The surface this binder covers has two main parts: a short helix with the loop that follows it, and a neighbouring patch of strands where small and nonpolar residues lie among arginines. It belongs to an AbrB/MazE/SpoVT family DNA-binding domain-containing protein from Streptomyces.

Target sequence: MRRKHQQRSTAMAAGEVAGVPCMLKWPAQVSRWRAGRLLAGANPLIWKSTFGNQATLPADLRKVGVRSPSLREAVAVNPGCRVVECNSSDGEVLIAVMPSELALVIGALGKV

Starting minibinder, 78 residues: DSLFSVDPKAYYKQEGNEQFHIVEVDANKLSEKHEKLFYRYAKEILEFMKLVTDGKAEVTAKVYKKKGRLKMEISIKQ

Co-folded model of the target and the binder:
């Protein structure tokens, strides 16, 4: 039990506790792309900016697509990112992540 | 009024163990407000890449003007 918790904490909690690096744009709340971490284990999901702000994402957040950044977005995010497009009752939410983190973020959005 | 109206270009290149992410805009059409915003975006991307690399790479940023373009250059060196 204690070993399982420590192993789980080491592997799973690194992404869940420390968060998954991403950039967030949520025009209704966070009007510009901001760097931060997505706490993938939280329900609803929580995003924490590197500069101290925090946002609780809508509980009804749903992934609707994954794409590369548009040229206009590339000014504000790393051009090597993938953009996860989400809809919610509180409008569109965009989550930019590096390809290596994409599966983790999609998994977090798919949990119900 | 948006930075996105000023002919943005974004690309990357790899030189050995160093990757460069480059974003540039037309400096001749920038307001002071938009130039300040460009620097803010550079800071955000720098912080994002520091989070991604988790201290395992040297991540730096340069912002400069060249040939009528305002450029940011994010370097990731392992």

The binder lays a helix across this surface, with two strands and its N-terminal loop alongside. Every structure and binding outcome here comes from computer prediction, not measurement. Each mutant is built on, and compared with, the best binder so far, called the template.

## Mutant 1: positions 11 and 23

The variant with tyrosine 11 to tryptophan and valine 23 to alanine is predicted to leave this binder better able to bind the target. Both edits sit in strands. Either ring at 11 only grazes target Pro79, and the smaller alanine still rests on target Val75, so the contacts don't explain the gain. Both edits enter the template.

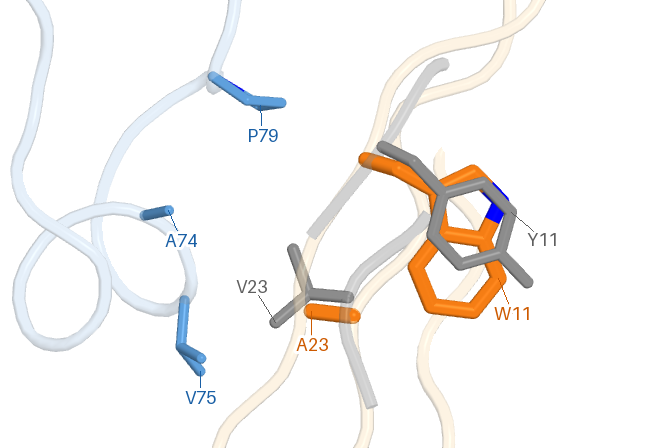
Valine 23 to alanine and tyrosine 11 to tryptophan, with old side chains gray, new ones orange, and target Ala74, Val75 and Pro79 blue. Throughout, dashed lines are the polar contacts of just the one model drawn; the discussion ignores those that don't recur across predictions.

## Mutant 2: positions 8, 45 and 51

Once proline 8 to alanine, isoleucine 45 to histidine and leucine 51 to isoleucine are introduced, predicted binding becomes far weaker. The mutant cannot be placed reliably. In the template, loop residue Pro8 hardly reaches the target, but on the helix Ile45 meets target Ala76 and Val77, and Leu51 meets target Pro21, Gly36, Arg37 and Thr50. Disturbed helix packing is the likelier cause.

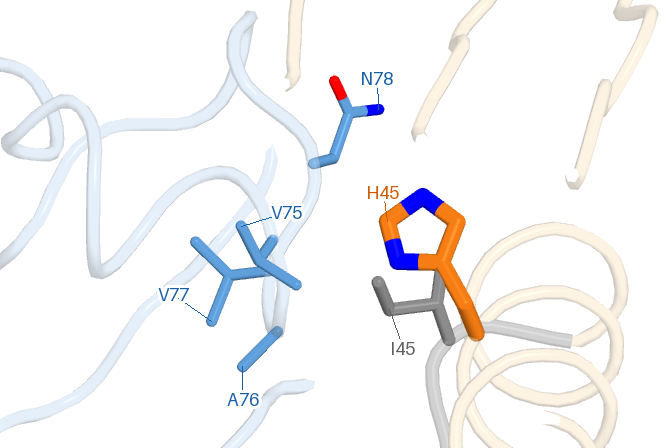
Isoleucine 45 to histidine beside target Val75 through Asn78.

## Mutant 3: position 47

The computed verdict on glutamate 47 to arginine is greatly reduced binding. Binder Glu47 only brushes target Ala35 and Thr50, so lost packing hardly explains why no convincing complex forms. Reversing a charge on the helix may bring repulsion from this arginine-rich surface.

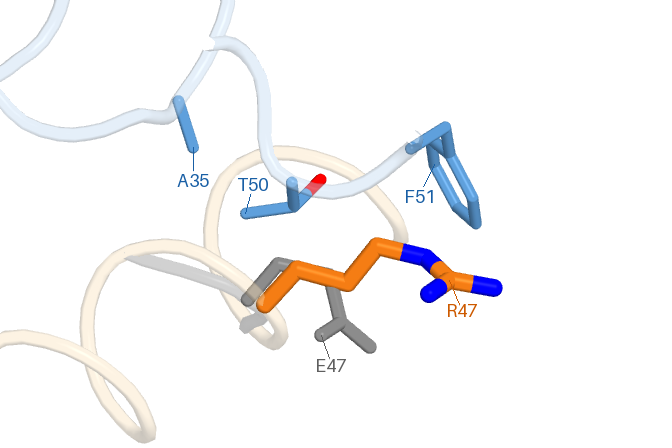
Glutamate 47 to arginine, overlaid on the template's pose, with target Ala35, Thr50 and Phe51.

## Mutant 4: position 21

The histidine 21 to tyrosine variant is expected to bind about as well as the template. Either ring on this strand lies against target Asn78 and Pro79, suggesting that one can stand in for the other. Binder Pro8 picks up target Leu71, but the edit is not kept.

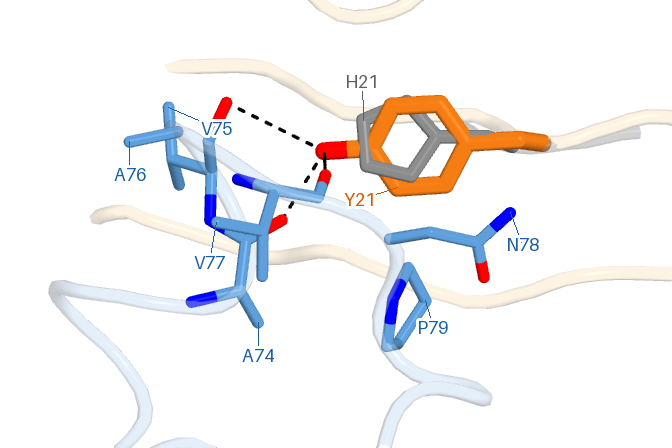
Histidine 21 to tyrosine beside target Ala74 through Pro79.

## Mutant 5: positions 40 and 43

With arginine 40 to leucine and lysine 43 to threonine, modelled binding becomes neither tighter nor weaker. Leucine keeps the helix against target Arg32 without pairing two positive charges, while the shorter threonine gives up most of lysine's contact with target Phe51. The effects may cancel, or both may be small.

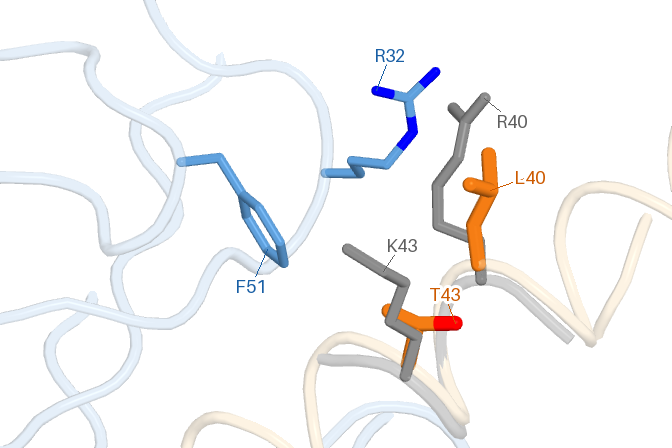
Arginine 40 to leucine and lysine 43 to threonine, with target Arg32 and Phe51.

## Mutant 6: positions 21 and 49

The predicted verdict on histidine 21 to phenylalanine and methionine 49 to tyrosine is reduced binding. On the binder's helix, Tyr49 adds a hydrogen bond to target Asn78, which methionine simply touched. However, binder Phe21 loses that asparagine and keeps only target Pro79, while binder Phe38 leaves target Val75. The new bond apparently cannot repay the lost packing.

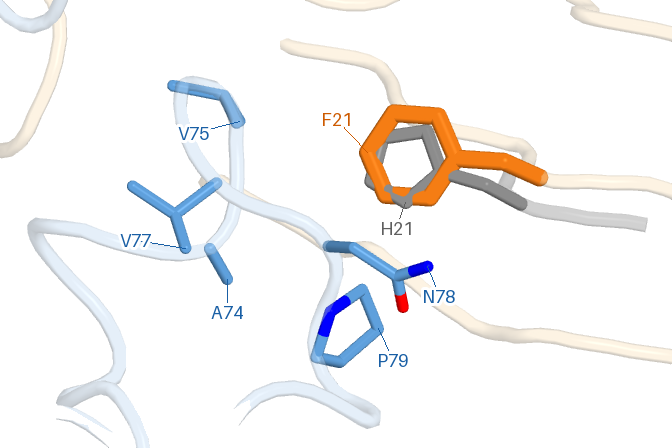
Histidine 21 to phenylalanine near target Val75, Asn78 and Pro79.

## Mutant 7: position 43

Changing lysine 43 to glutamate is predicted to leave the binder just as able to bind. Lysine leans on target Phe51, whereas glutamate finds no lasting partner, so that contact looks dispensable. The template stays as it is.

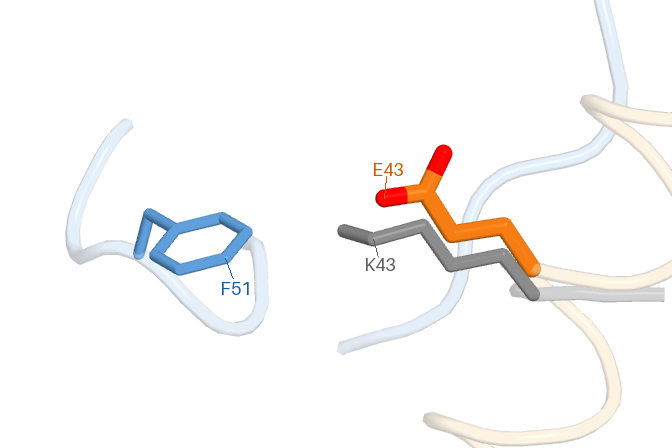
Lysine 43 to glutamate beside target Phe51.

## Mutant 8: positions 45, 48 and 49

Once isoleucine 45 to phenylalanine, phenylalanine 48 to methionine and methionine 49 to glutamine are introduced, the design is expected to be a far weaker binder. No dependable bound arrangement emerges. The template's Phe48 spans target Pro21, Cys22, Met23, Asn78, Cys81 and Met98, flanked by binder Ile45 on target Ala76 and Val77 and binder Met49 on target Asn78. Removing the central ring while adding bulk nearby plausibly spoils this fit, though no single edit can be blamed.

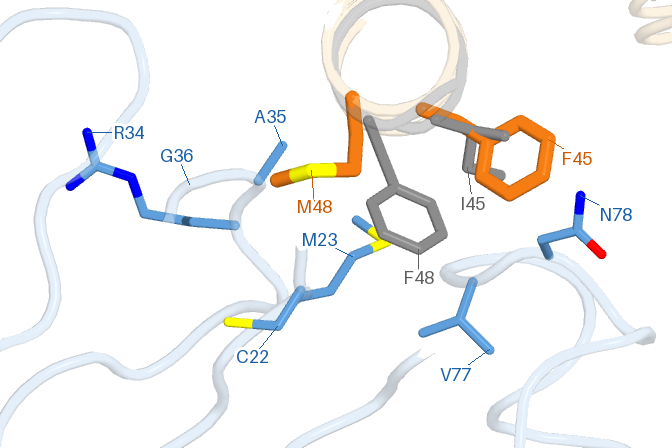
Phenylalanine 48 to methionine and isoleucine 45 to phenylalanine, overlaid on the template's pose, near target Cys22, Met23, Val77 and Asn78.

## Mutant 9: position 44

For glutamate 44 to leucine, the computed verdict is sharply reduced binding. Binder Glu44 lies against target Arg34 and hydrogen bonds to the backbone of target Ala35. Leucine offers neither that bond nor a complementary charge, which probably explains why the mutant has no clear docking position.

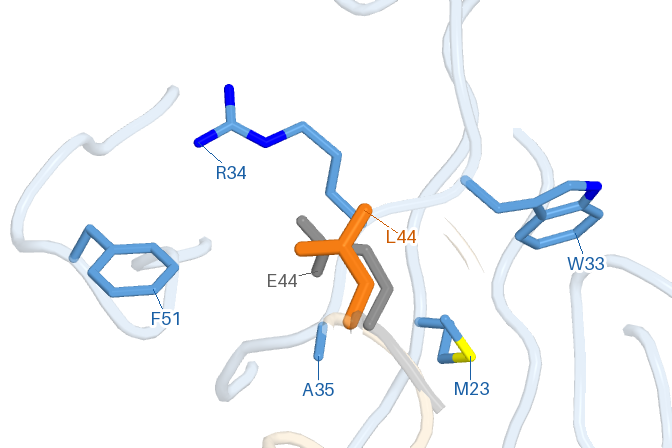
Glutamate 44 to leucine, overlaid on the template's pose, near target Trp33, Arg34 and Ala35.

## Mutant 10: positions 3 and 51

The variant with leucine 3 to valine and leucine 51 to valine is predicted to be much less able to bind. Its placement is uncertain. The template's loop residue Leu3 only skims target Val75, whereas its Leu51 nestles against target Pro21, Gly36, Arg37 and Thr50. Valine, like isoleucine in mutant 2, branches next to the backbone and may suit this helix site poorly, though neither was tried alone.

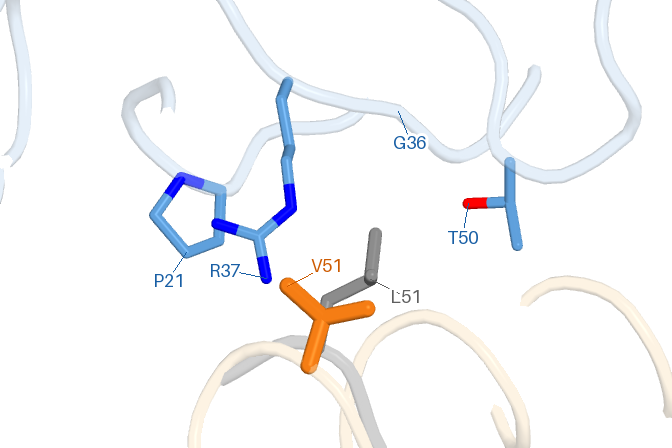
Leucine 51 to valine with target Pro21, Gly36, Arg37 and Thr50.

## Mutant 11: positions 21, 49 and 51

After histidine 21 to tyrosine, methionine 49 to glutamine and leucine 51 to methionine, modelled binding is neither tighter nor weaker. Binder Met51 keeps leucine's partners and adds target Ala35, consistent with a need for reach without early branching. Tyrosine preserves histidine's contacts, while glutamine only grazes target Asn78. Binder Phe48 trades that asparagine for target Val97. None of the edits is kept.

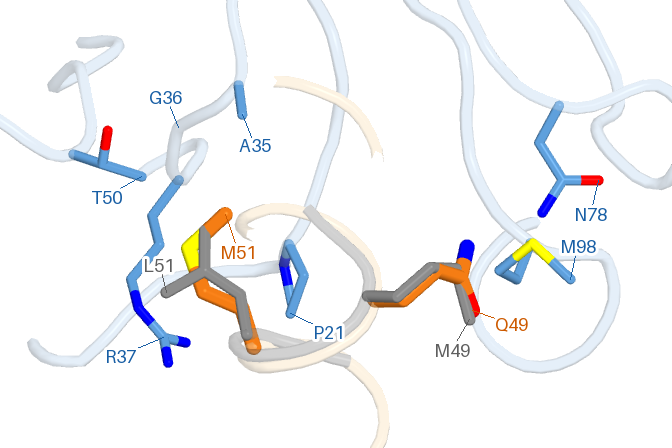
Leucine 51 to methionine and methionine 49 to glutamine near target Pro21, Ala35, Thr50, Asn78 and Met98.

## Mutant 12: position 52

The predicted verdict on valine 52 to methionine is improved binding. Both side chains reach from the helix to target Met98, so the gain may come from small shifts elsewhere. Binder Pro8, Ala10 and Ile45 pick up target Ala74, Pro79 and Met23 respectively, while binder His21 loses target Pro79. This mutant becomes the template.

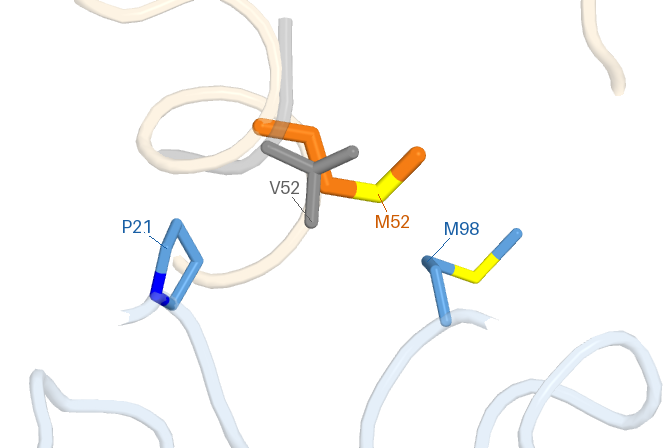
Valine 52 to methionine with target Pro21 and Met98.

## Mutant 13: positions 4, 12 and 40

Together, phenylalanine 4 to arginine, tyrosine 12 to arginine and arginine 40 to tyrosine are expected to leave the binder less able to bind. In the binder's loop, Arg4 loses target Leu71 and puts a positive charge beside target Arg72. On its first strand, Arg12 keeps target Pro79 and Gly80 but loses Met98. These costs seem to outweigh a new hydrogen bond from binder Tyr40 to the backbone of target Trp33.

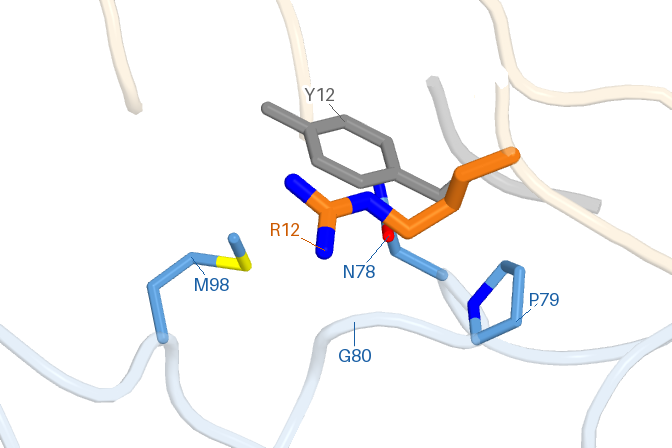
Tyrosine 12 to arginine with target Asn78, Pro79, Gly80 and Met98.

## Mutant 14: positions 21, 45 and 52

Once histidine 21 to aspartate, isoleucine 45 to arginine and methionine 52 to valine are introduced, the design is predicted to become a tighter binder. Binder Asp21 hydrogen bonds to target Asn78, where histidine only packed. Isoleucine touched target Met23, Val77 and Asn78; arginine instead runs along target Ala76 and Val77 and hydrogen bonds to the Val75 backbone. The restored valine still meets target Met98.

The new polar bonds are a plausible source of the gain, though neither is isolated. All three edits pass into the template.

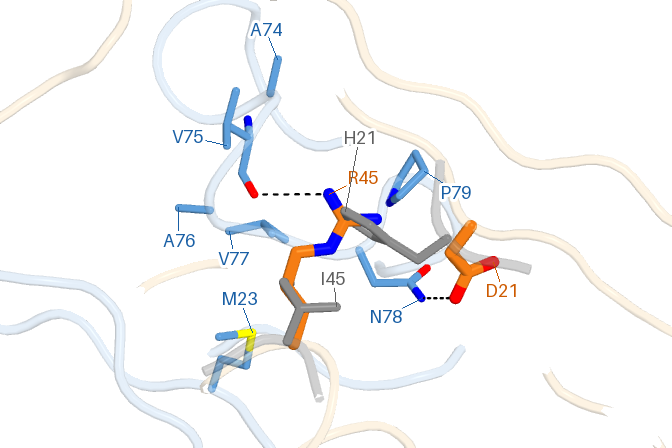
Isoleucine 45 to arginine and histidine 21 to aspartate, with target Met23 and Ala74 through Pro79.

## Mutant 15: positions 41 and 48

The computed verdict on tyrosine 41 to isoleucine and phenylalanine 48 to tyrosine is reduced binding. Binder Ile41 keeps target Ala76 but loses Val75. Binder Tyr48 gains a hydrogen bond to the backbone of target Met98 but loses Asn78, and the salt bridge from binder Asp1 to target Arg32 disappears. Either helix edit could be responsible.

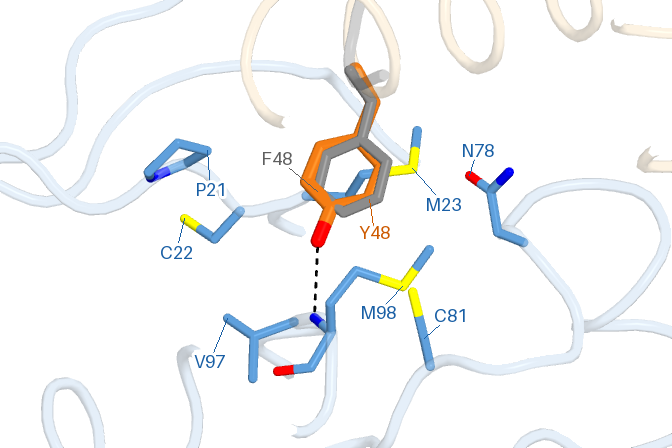
Phenylalanine 48 to tyrosine among target Pro21, Cys22, Met23, Asn78, Cys81 and Met98.

## Mutant 16: positions 45 and 67

The variant with arginine 45 to histidine and lysine 67 to aspartate is predicted to be far less able to bind. It yields no trustworthy complex. The binder's loop residue Lys67 has no regular target partner, so suspicion falls on histidine, which probably cannot reproduce arginine's packing or its reach to the backbone of target Val75.

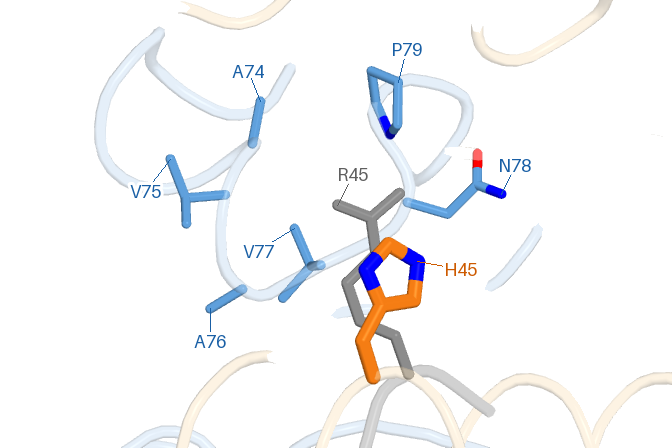
Arginine 45 to histidine beside target Ala74 through Pro79.

## Mutant 17: positions 12 and 45

With tyrosine 12 to phenylalanine and arginine 45 to glutamate, modelled binding becomes much weaker. The binder's position is again unresolved. Glutamate cannot donate arginine's hydrogen bond to the backbone of target Val75, and may repel binder Asp21. The hydroxyl removed from binder Tyr12, which sits on target Pro79 and Gly80, could also matter.

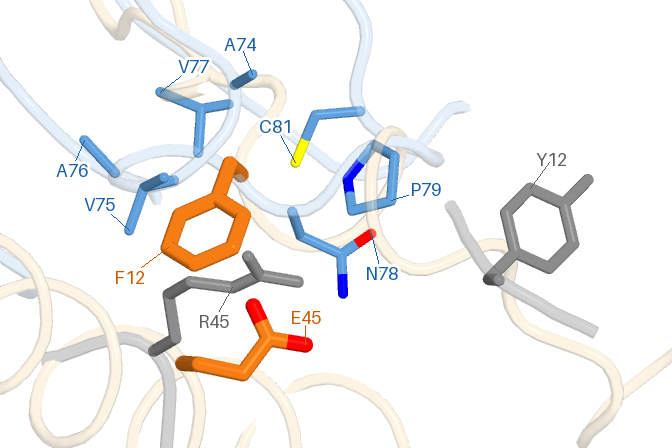
Arginine 45 to glutamate and tyrosine 12 to phenylalanine, overlaid on the template's pose, with target Ala74 through Pro79 and Cys81.

## Mutant 18: position 56

The predicted verdict on lysine 56 to leucine is essentially unchanged binding. Neither side chain in this binder loop holds on to the target, which likely explains the indifference. The template keeps its lysine.

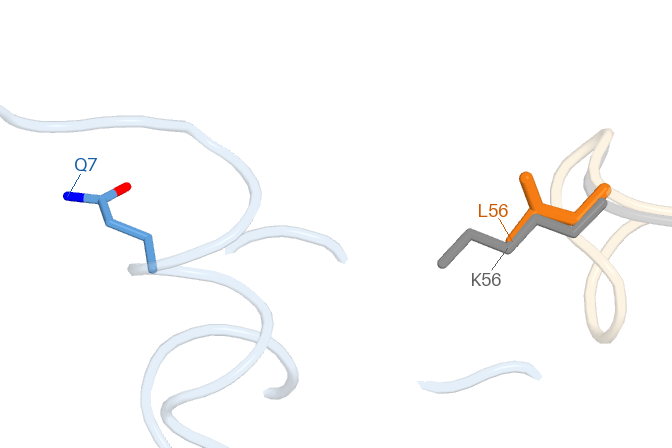
Lysine 56 to leucine with target Gln7.

## Mutant 19: position 12

The tyrosine 12 to glutamine variant is expected to leave the binder far less able to bind. Tyrosine covers target Pro79 and Gly80, whereas glutamine makes no persistent contact. The binder's N-terminal contacts also shift, with its Asp1 losing the salt bridge to target Arg32. A broad ring probably suits the proline and glycine surface better than a flexible amide. The edit is dropped.

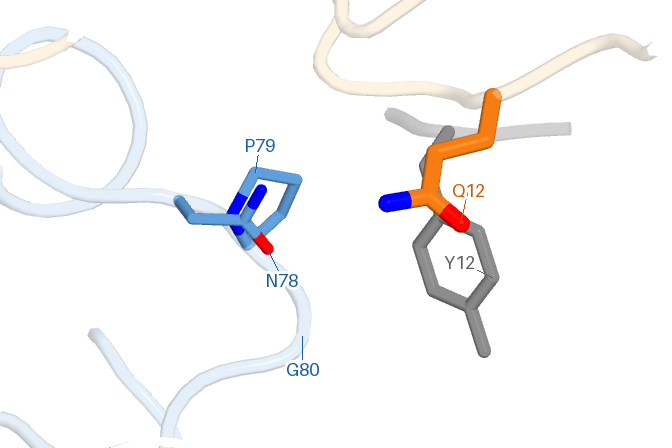
Tyrosine 12 to glutamine with target Asn78, Pro79 and Gly80.

## What this target wants

The best design is mutant 14, predicted to bind far better than the start and with a confidently modelled interface. Its net edits are tyrosine 11 to tryptophan, histidine 21 to aspartate, valine 23 to alanine and isoleucine 45 to arginine.

Final sequence: DSLFSVDPKAWYKQEGNEQFDIAEVDANKLSEKHEKLFYRYAKERLEFMKLVTDGKAEVTAKVYKKKGRLKMEISIKQ

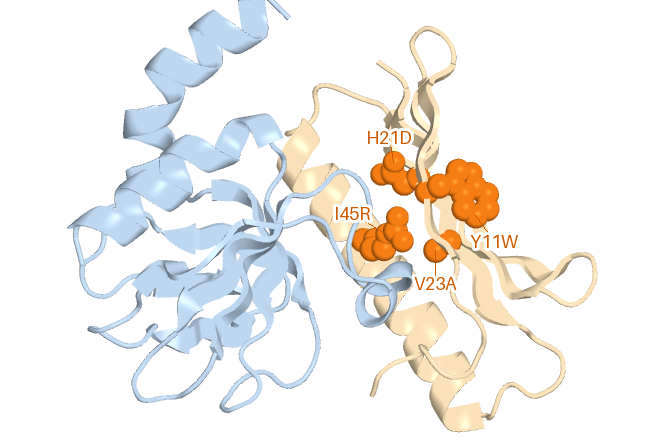
The final complex, with the target pale blue, the binder pale orange and side chains that differ from the start as orange spheres.

On the binder's helix, the predictions favor Phe48 in the largely nonpolar patch around target Met23 and Cys81, leucine or methionine at 51 over target Gly36, and Tyr41 across target Val75 and Ala76. They also favor side chains that both pack and bond to the target's backbone: binder Glu44 at target Ala35, and binder Arg45 at target Val75. From the binder's strands, they favor Asp21, alongside Arg45, bonding to target Asn78, and Tyr12 covering target Pro79 and Gly80. Binder positions 43 and 56 appear more forgiving.

The clearest things to avoid in the binder, each predicted from a single edit, are leucine at 44, arginine at 47 and glutamine at 12. Combined edits also argue, less directly, against rings or glutamate at 45, valine or isoleucine at 51, and replacing Phe48. Extra hydrogen bonds are no guarantee: the predictions seem to favor them only when enough of the surrounding packing survives.